# A helical minibinder against a Burkholderiaceae transport-associated protein

The surface that the binder covers on this transport-associated protein from Burkholderiaceae is formed by two helices and the strands and loops beside them. It presents aromatic and aliphatic side chains bordered by charged ones. The binder is a 65-residue miniprotein that lays two helices across it.

Target sequence: MKTDLQLKKDVTEELDWDPAIDAAAIGVEVREGVVTLSGHLPSYAEKLAAERAVSQLRGVTGVTNHIKMRMRPAPDDVVERIEAALRRHAEREAKHINVSMKEGTVTLSGRVDSRAQRLAAVGAAWSAPGVGAVVDDLELS

Starting binder sequence: SRPLTAEEKIERAKDLFVRFMADYEEAYARLSGGDQDRLAAAAEKVLDRHNALMKRLLRERERER

The predicted pose of the binder on its target:
Amino acid sequence: MKTDLQLKKDVTEELDWDPAIDAAAIGVEVREGVVTLSGHLPSYAEKLAAERAVSQLRGVTGVTNHIKMRMRPAPDDVVERIEAALRRHAEREAKHINVSMKEGTVTLSGRVDSRAQRLAAVGAAWSAPGVGAVVDDLELS
Amino acid sequence: SRPLTAEEKIERAKDLFVRFMADYEEAYARLSGGDQDRLAAAAEKVLDRHNALMKRLLRERERER
Repeated sequence: MKTDLQLKKDVTEELDWDPAIDAAAIGVEVREGVVTLSGHLPSYAEKLAAERAVSQLRGVTGVTNHIKMRMRPAPDDVVERIEAALRRHAEREAKHINVSMKEGTVTLSGRVDSRAQRLAAVGAAWSAPGVGAVVDDLELS
Repeated sequence: SRPLTAEEKIERAKDLFVRFMADYEEAYARLSGGDQDRLAAAAEKVLDRHNALMKRLLRERERER
């Protein structure tokens, strides 16, 4: 049976192992096998990745994820990054999607040809660094 | 026991939606044809509820600032 101290060490090592996760930005506390994650990360995708990595460890009975999105200005090119990601996921129809950003909130507008394309666009926006919220104003044509 | 602030509600709504999107994307990749269409239609309903909630919470947060 692992102690909470040993489990904290295992969790920290697991987070350090994954180069996609900024483990230095994550605080780890363990009590009775329940792991609490805290800190600030640049995207929701990374927050979810950290939670998944920890929840797979032997001895972890629960995970409480208090990681918040990093409160800093998005990169000047965040809209271009979202548009490029949409082009990689959507074939020809991505050109009808408009992306704008205000105060950490990305708004998607325009037309999509399918529900799957709409959901893919939302997923791409959530994955971008510096995005604190996504508002979906897309219309299915 | 105090009511959650708009900011706290926003964080909770974001967490729930991110988990939903991850599960949706995983399920979608495993399906094909009509099953993908049914999953996307169901997921769109969740997205619509999240969008409406988020718009309301963002307005509520502005009133609290």

All structures and binding outcomes described here come from computation, not from measurement. Each candidate is made from the working design, the best sequence up to that point, and is compared with it.

## The first helix and its target contacts

The first candidate carries D15E, at a first-helix aspartate that forms a salt bridge with target Lys47. The thing to know about D15E is that it is predicted to leave the interaction essentially alone. The candidate cannot be placed reliably on the target, so whether the longer glutamate keeps the bridge is unknown. The starting sequence remains the working design.

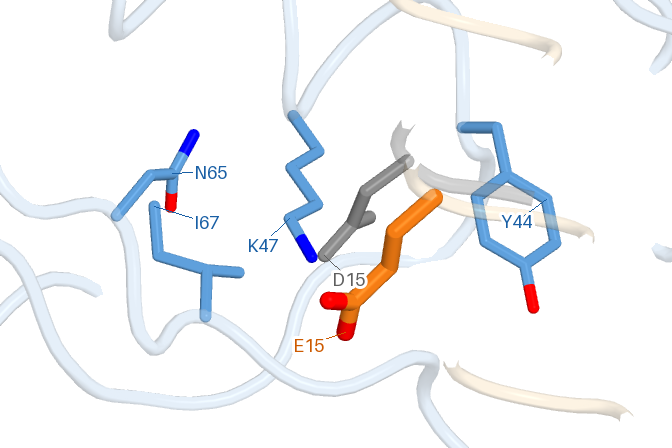
D15E near target Tyr44, Lys47, Asn65 and Ile67, with the old side chain in gray, the new one in orange and target residues in blue. Here and below, any dashes link polar atoms that lie close in one sampled model; the text goes by what most predictions agree on, which may be fewer bonds.

The next candidate is K14A+D15E+L31V. Binder Lys14 rests against target Tyr44, Trp126 and Ala133 and hydrogen-bonds to the Gly132 backbone. Binder Asp15 pairs with target Lys47, while Leu31, in a binder loop, makes no lasting contact. On assessment, this candidate is predicted to outperform the working design by a wide margin, and all three substitutions are carried forward.

Ala14 still touches target Tyr44 and Trp126, and Glu15 keeps the bridge to Lys47. Elsewhere, binder Met54 meets target Ala133 and binder Arg65 pairs with target Glu103, while binder Asn51 loses its hydrogen bond to target Asp136. A methyl group may let the helix settle against the aromatic rings more easily than lysine does, but no substitution can be credited individually.

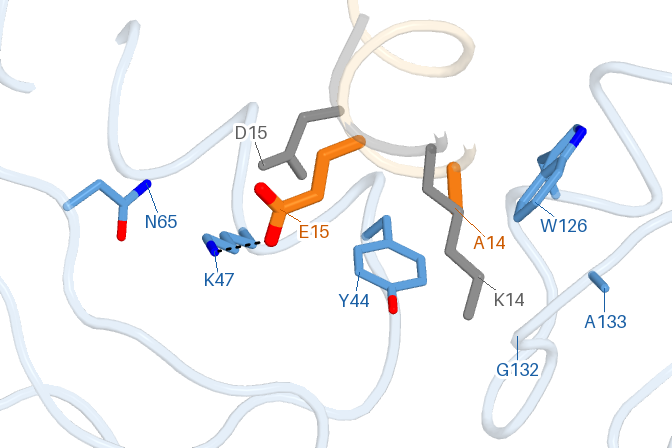
K14A and D15E with target Tyr44, Lys47, Trp126, Gly132 and Ala133.

## Along the second helix

In A40H+L58M+R61G, the replaced Ala40 sits against target Arg115 and Ala116. Binder Leu58 only grazes target Thr105, Ala133 and Val135, as binder Arg61 does target Glu103 and Thr105. When these substitutions are applied, binding is expected to weaken greatly, and they are dropped. No dependable bound arrangement emerges. Histidine may crowd the alanine site, or glycine may loosen the helix.

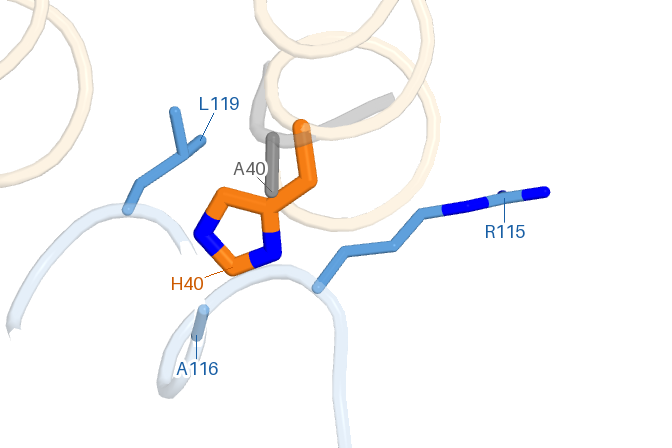
A40H beside target Arg115, Ala116 and Leu119.

R38E reverses the charge of a binder arginine that has no persistent target contact. The point to note is that the predicted interaction stays about the same, so Arg38 is retained. Glu38 also lies clear of the target, which probably explains the tolerance.

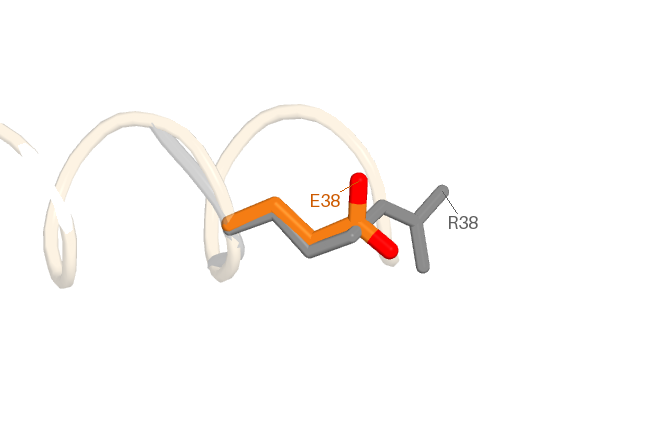
R38E, with no target residue close enough to be drawn.

A43W replaces a binder alanine that lies against target Leu119. In the computed assessment, the candidate falls far below the working design. Trp43 still touches Leu119, but binder Met21 shifts from that leucine to target Val122, Gly123 and Trp126, and binder Ala40 loses target Ala116. The indole appears too large for the site, rearranging the packing around it.

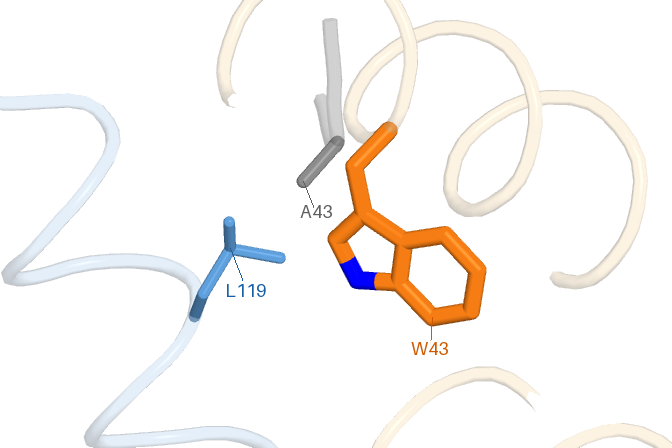
A43W next to target Leu119.

## Where both helices meet the target

R19N+A22L+A43L alters both binder helices. Arg19 lies along target Leu48 and forms a salt bridge with Glu51; binder Ala22 brushes target Leu48 and Arg52; and binder Ala43 contacts target Leu119. With this set applied, predicted binding should weaken sharply. The modelled complex is too uncertain to assign new contacts. Crowding at position 43 would agree with A43W, although either other substitution could contribute.

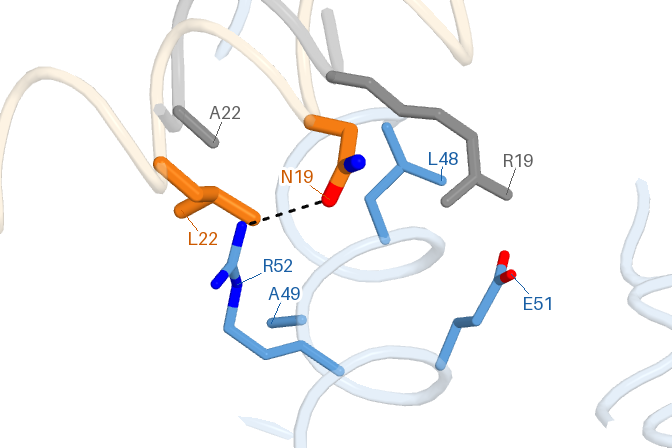
R19N and A22L with target Leu48, Ala49, Glu51 and Arg52.

F17Y+A40Q+K55Y replaces binder Phe17, which contacts target Val122 and Trp126; Ala40, which contacts target Arg115 and Ala116; and Lys55, which lies on target Val135 and pairs with Asp137. What matters about this combination is that it greatly weakens the predicted interaction.

The new side chains keep the same packing partners, but Tyr55 offers target Asp137 a hydrogen bond in place of the salt bridge, and binder Tyr28 loses target Ala116. A buried hydroxyl at position 17, bulk at 40 and lost charge at 55 are all plausible costs that cannot be separated here.

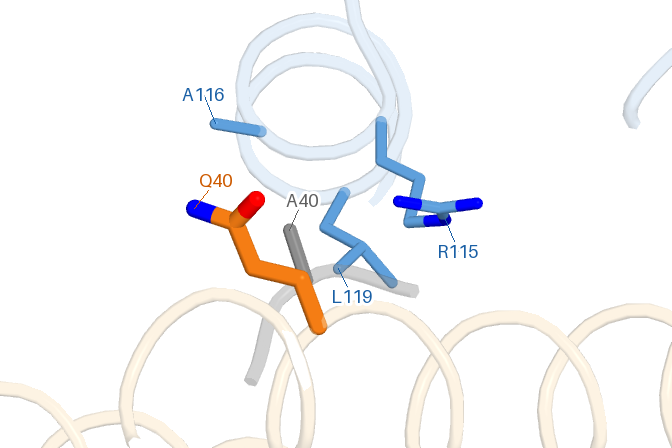
A40Q beside target Arg115, Ala116 and Leu119.

A14L enlarges the binder alanine seated against target Tyr44 and Trp126. Once assessed, the candidate is predicted to underperform the working design severely, and Ala14 stays. Its position on the target is unresolved. The likely inference is that this site, although aromatic, cannot accommodate a branched leucine.

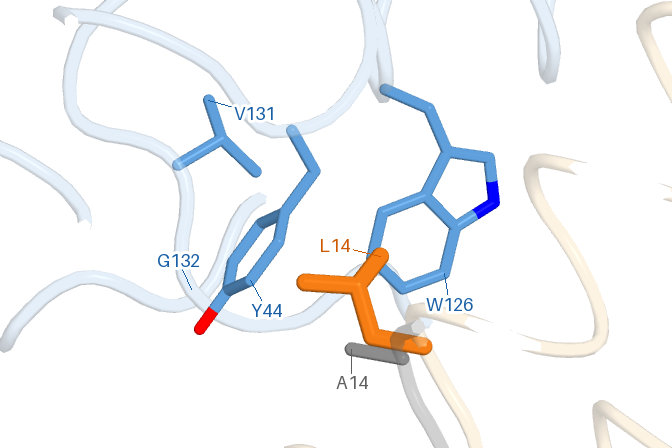
A14L among target Tyr44, Trp126, Val131 and Gly132.

## The charged border and the aromatic patch

R19M removes the charge from the binder arginine that contacts target Leu48 and pairs with Glu51. When it is applied, predicted binding should persist largely unchanged, and the working design keeps Arg19. Met19 holds the Leu48 contact without the salt bridge, suggesting that the long nonpolar stem of arginine matters more than its charged tip.

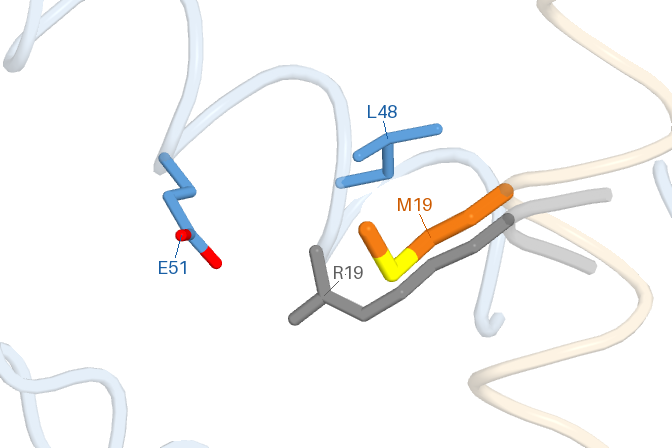
R19M with target Leu48 and Glu51.

K55F replaces the binder lysine that rests on target Val135 and bridges to Asp137. The main finding for K55F is that it weakens the modelled interaction. Phe55 retains Val135 but cannot pair with the aspartate. A close approach of like charges, binder Glu62 and target Glu103, also disappears without making up the loss. Here the positive charge appears to be useful.

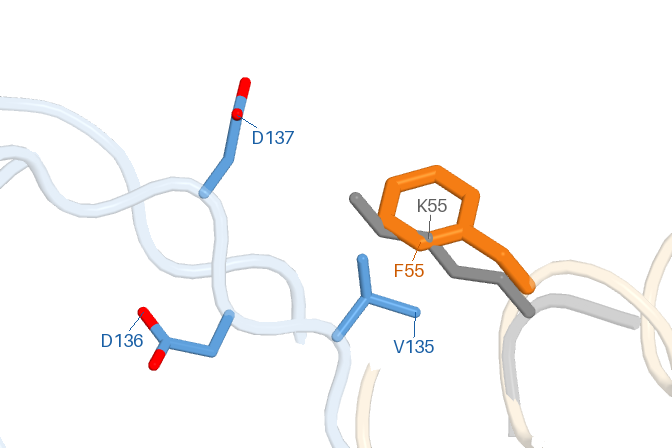
K55F alongside target Val135, Asp136 and Asp137.

V18A trims a binder valine that touches target Tyr44 and Trp126. On evaluation, the candidate trails the working design in predicted binding. Ala18 reaches only Tyr44, while binder Leu47 gains a contact with target Asp136. The missing methyl groups probably leave a gap beside the tryptophan.

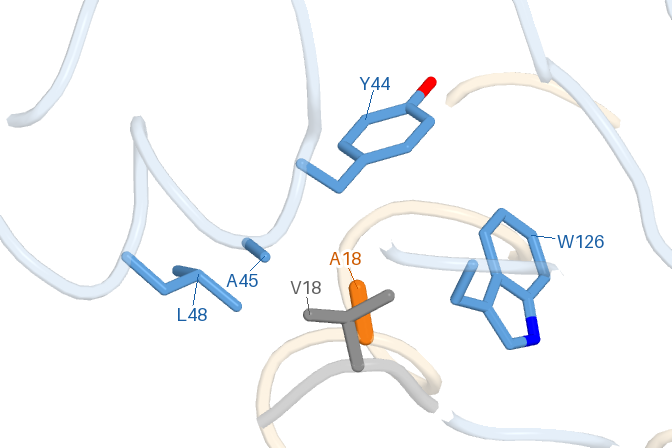
V18A facing target Tyr44, Ala45, Leu48 and Trp126.

In I10T+E44R+L58F, binder Ile10 lightly touches target Gly132 and Ala133, and binder Leu58 skims target Thr105, Ala133 and Val135. Binder Glu44 lies against target Arg115 and forms salt bridges with it and Arg118. With these substitutions in place, the hold on the target is expected to weaken greatly. No trustworthy complex is obtained. Repulsion between the new arginine and the target arginines is a likely cause, though E44R is not tested alone.

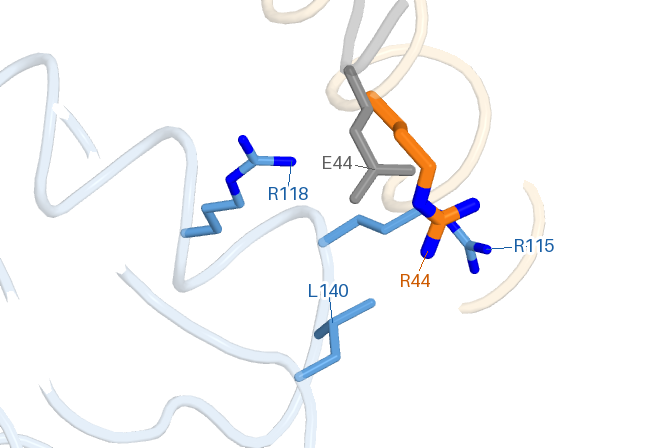
E44R, overlaid on the earlier design's pose, with target Arg115, Arg118 and Leu140.

V18F puts an aromatic ring in place of the binder valine beside target Tyr44 and Trp126. The thing to know about V18F is that it is predicted to weaken the interaction, so Val18 is kept. Phe18 retains both partners and adds target Ala45 and Leu48, so lost contacts do not explain the result. Taken with V18A, it suggests a site that fits a medium-sized side chain.

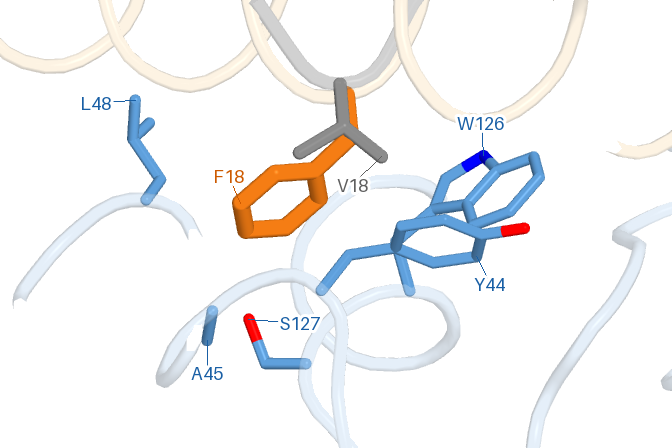
V18F amid target Tyr44, Ala45, Leu48, Trp126 and Ser127.

## Polar positions in and around the interface

D48A removes the binder carboxylate that pairs with target Arg118. When assessed, the candidate is predicted to perform like the working design, which stays as it is. Ala48 has no stable target contact, but binder Glu44 now packs against target Arg118 and binder Leu47 against target Asp136. The lost bridge may be dispensable because Glu44 already engages the same arginine.

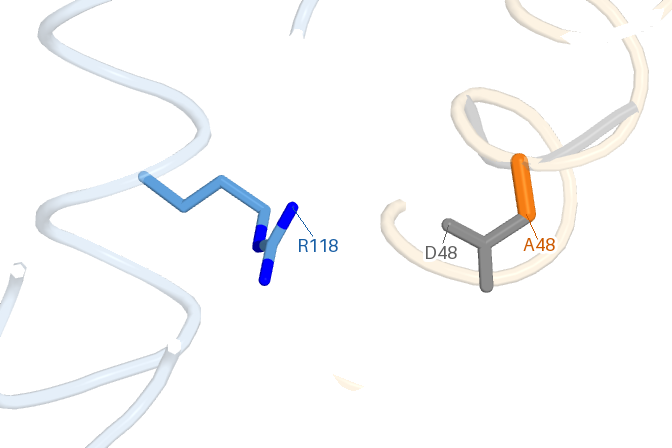
D48A opposite target Arg118.

R19N, now on its own, shortens the binder side chain that spans target Leu48 and Glu51. When it is applied, modelled binding should weaken. Asn19 makes only glancing contact with target Leu48 and Arg52. Because methionine also gives up the salt bridge and is tolerated, the cost more likely comes from lost packing against Leu48, perhaps with asparagine's poor fit to a helix.

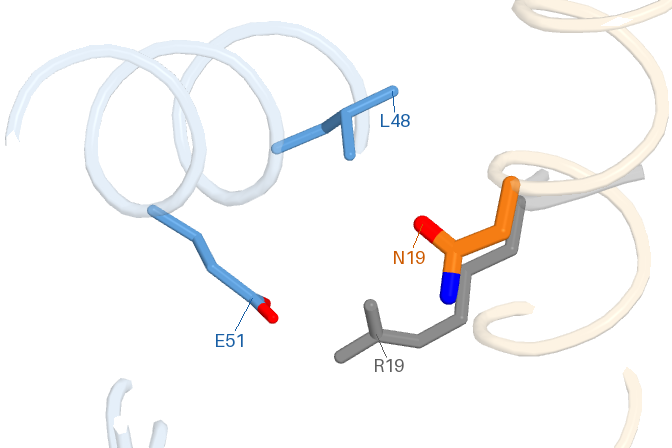
R19N with target Leu48 and Glu51.

R12E reverses the charge of a first-helix binder arginine that makes no sustained target contact. The point to note about R12E is that it strengthens the predicted interaction, and it joins the working design. Glu12 does not engage the target either, so contacts do not explain the gain. Longer-range electrostatics or an effect within the binder could be responsible.

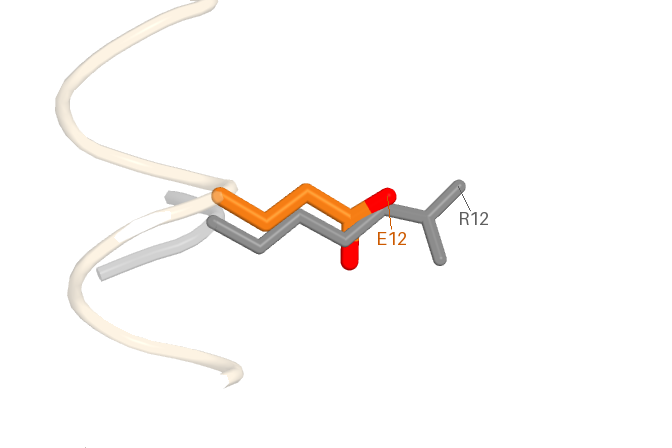
R12E, with no target residue near enough to appear.

R19W+Y24K+N51L replaces binder Arg19, which contacts target Leu48 and Glu51, and binder Tyr24, which lies on target Leu119. It also replaces binder Asn51, which in the current working design touches target Asp136 and hydrogen-bonds to its backbone. On assessment, the candidate is predicted to fall far short of the working design and is set aside. Its binding geometry is uncertain. Bulk at position 19, a charge beside target Leu119 and loss of the hydrogen-bonding amide could each contribute.

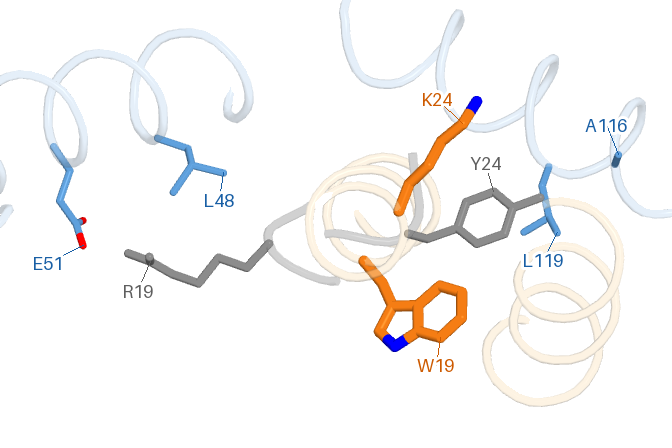
R19W and Y24K, overlaid on the earlier design's pose, with target Leu48, Glu51, Ala116 and Leu119.

## The interface as a whole

The best design overall is the starting sequence with R12E+K14A+D15E+L31V. It is predicted to bind far better than the start, and its interface is modelled with confidence.

Final binder sequence: SRPLTAEEKIEEAAELFVRFMADYEEAYARVSGGDQDRLAAAAEKVLDRHNALMKRLLRERERER

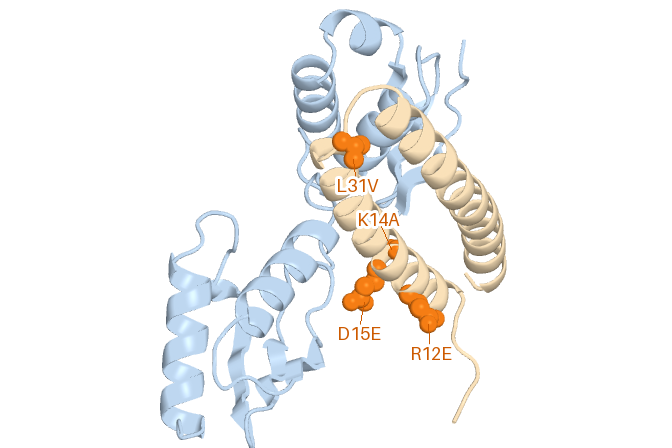
The final complex, with the target in pale blue, the binder in pale orange and side chains that differ from the start as orange spheres.

The predictions favor closely fitted nonpolar side chains over the center of this surface. Target Tyr44 and Trp126 are best met by a small residue at binder position 14 and a medium one, valine, at 18, with binder Phe17 and Met54 also covering the tryptophan. Target Leu119 is surrounded by binder Met21, Tyr24, Leu47 and a small Ala43. Alanine is also the safer choice at binder position 40, although larger residues there are tested only in combinations.

Around the border, the predictions favor a long side chain at binder position 19, arginine or methionine, to reach target Leu48, and lysine at 55 to pair with target Asp137. The best design also has glutamates at 15, facing target Lys47, at 44, facing target Arg115 and Arg118, and at 12, out of direct contact. The salt bridges from binder positions 19 and 48 each appear dispensable. The changes to avoid are leucine at 14, added bulk at 43, a much smaller or larger residue at 18, a short polar one at 19, loss of charge at 55 and, probably, a positive charge at 44.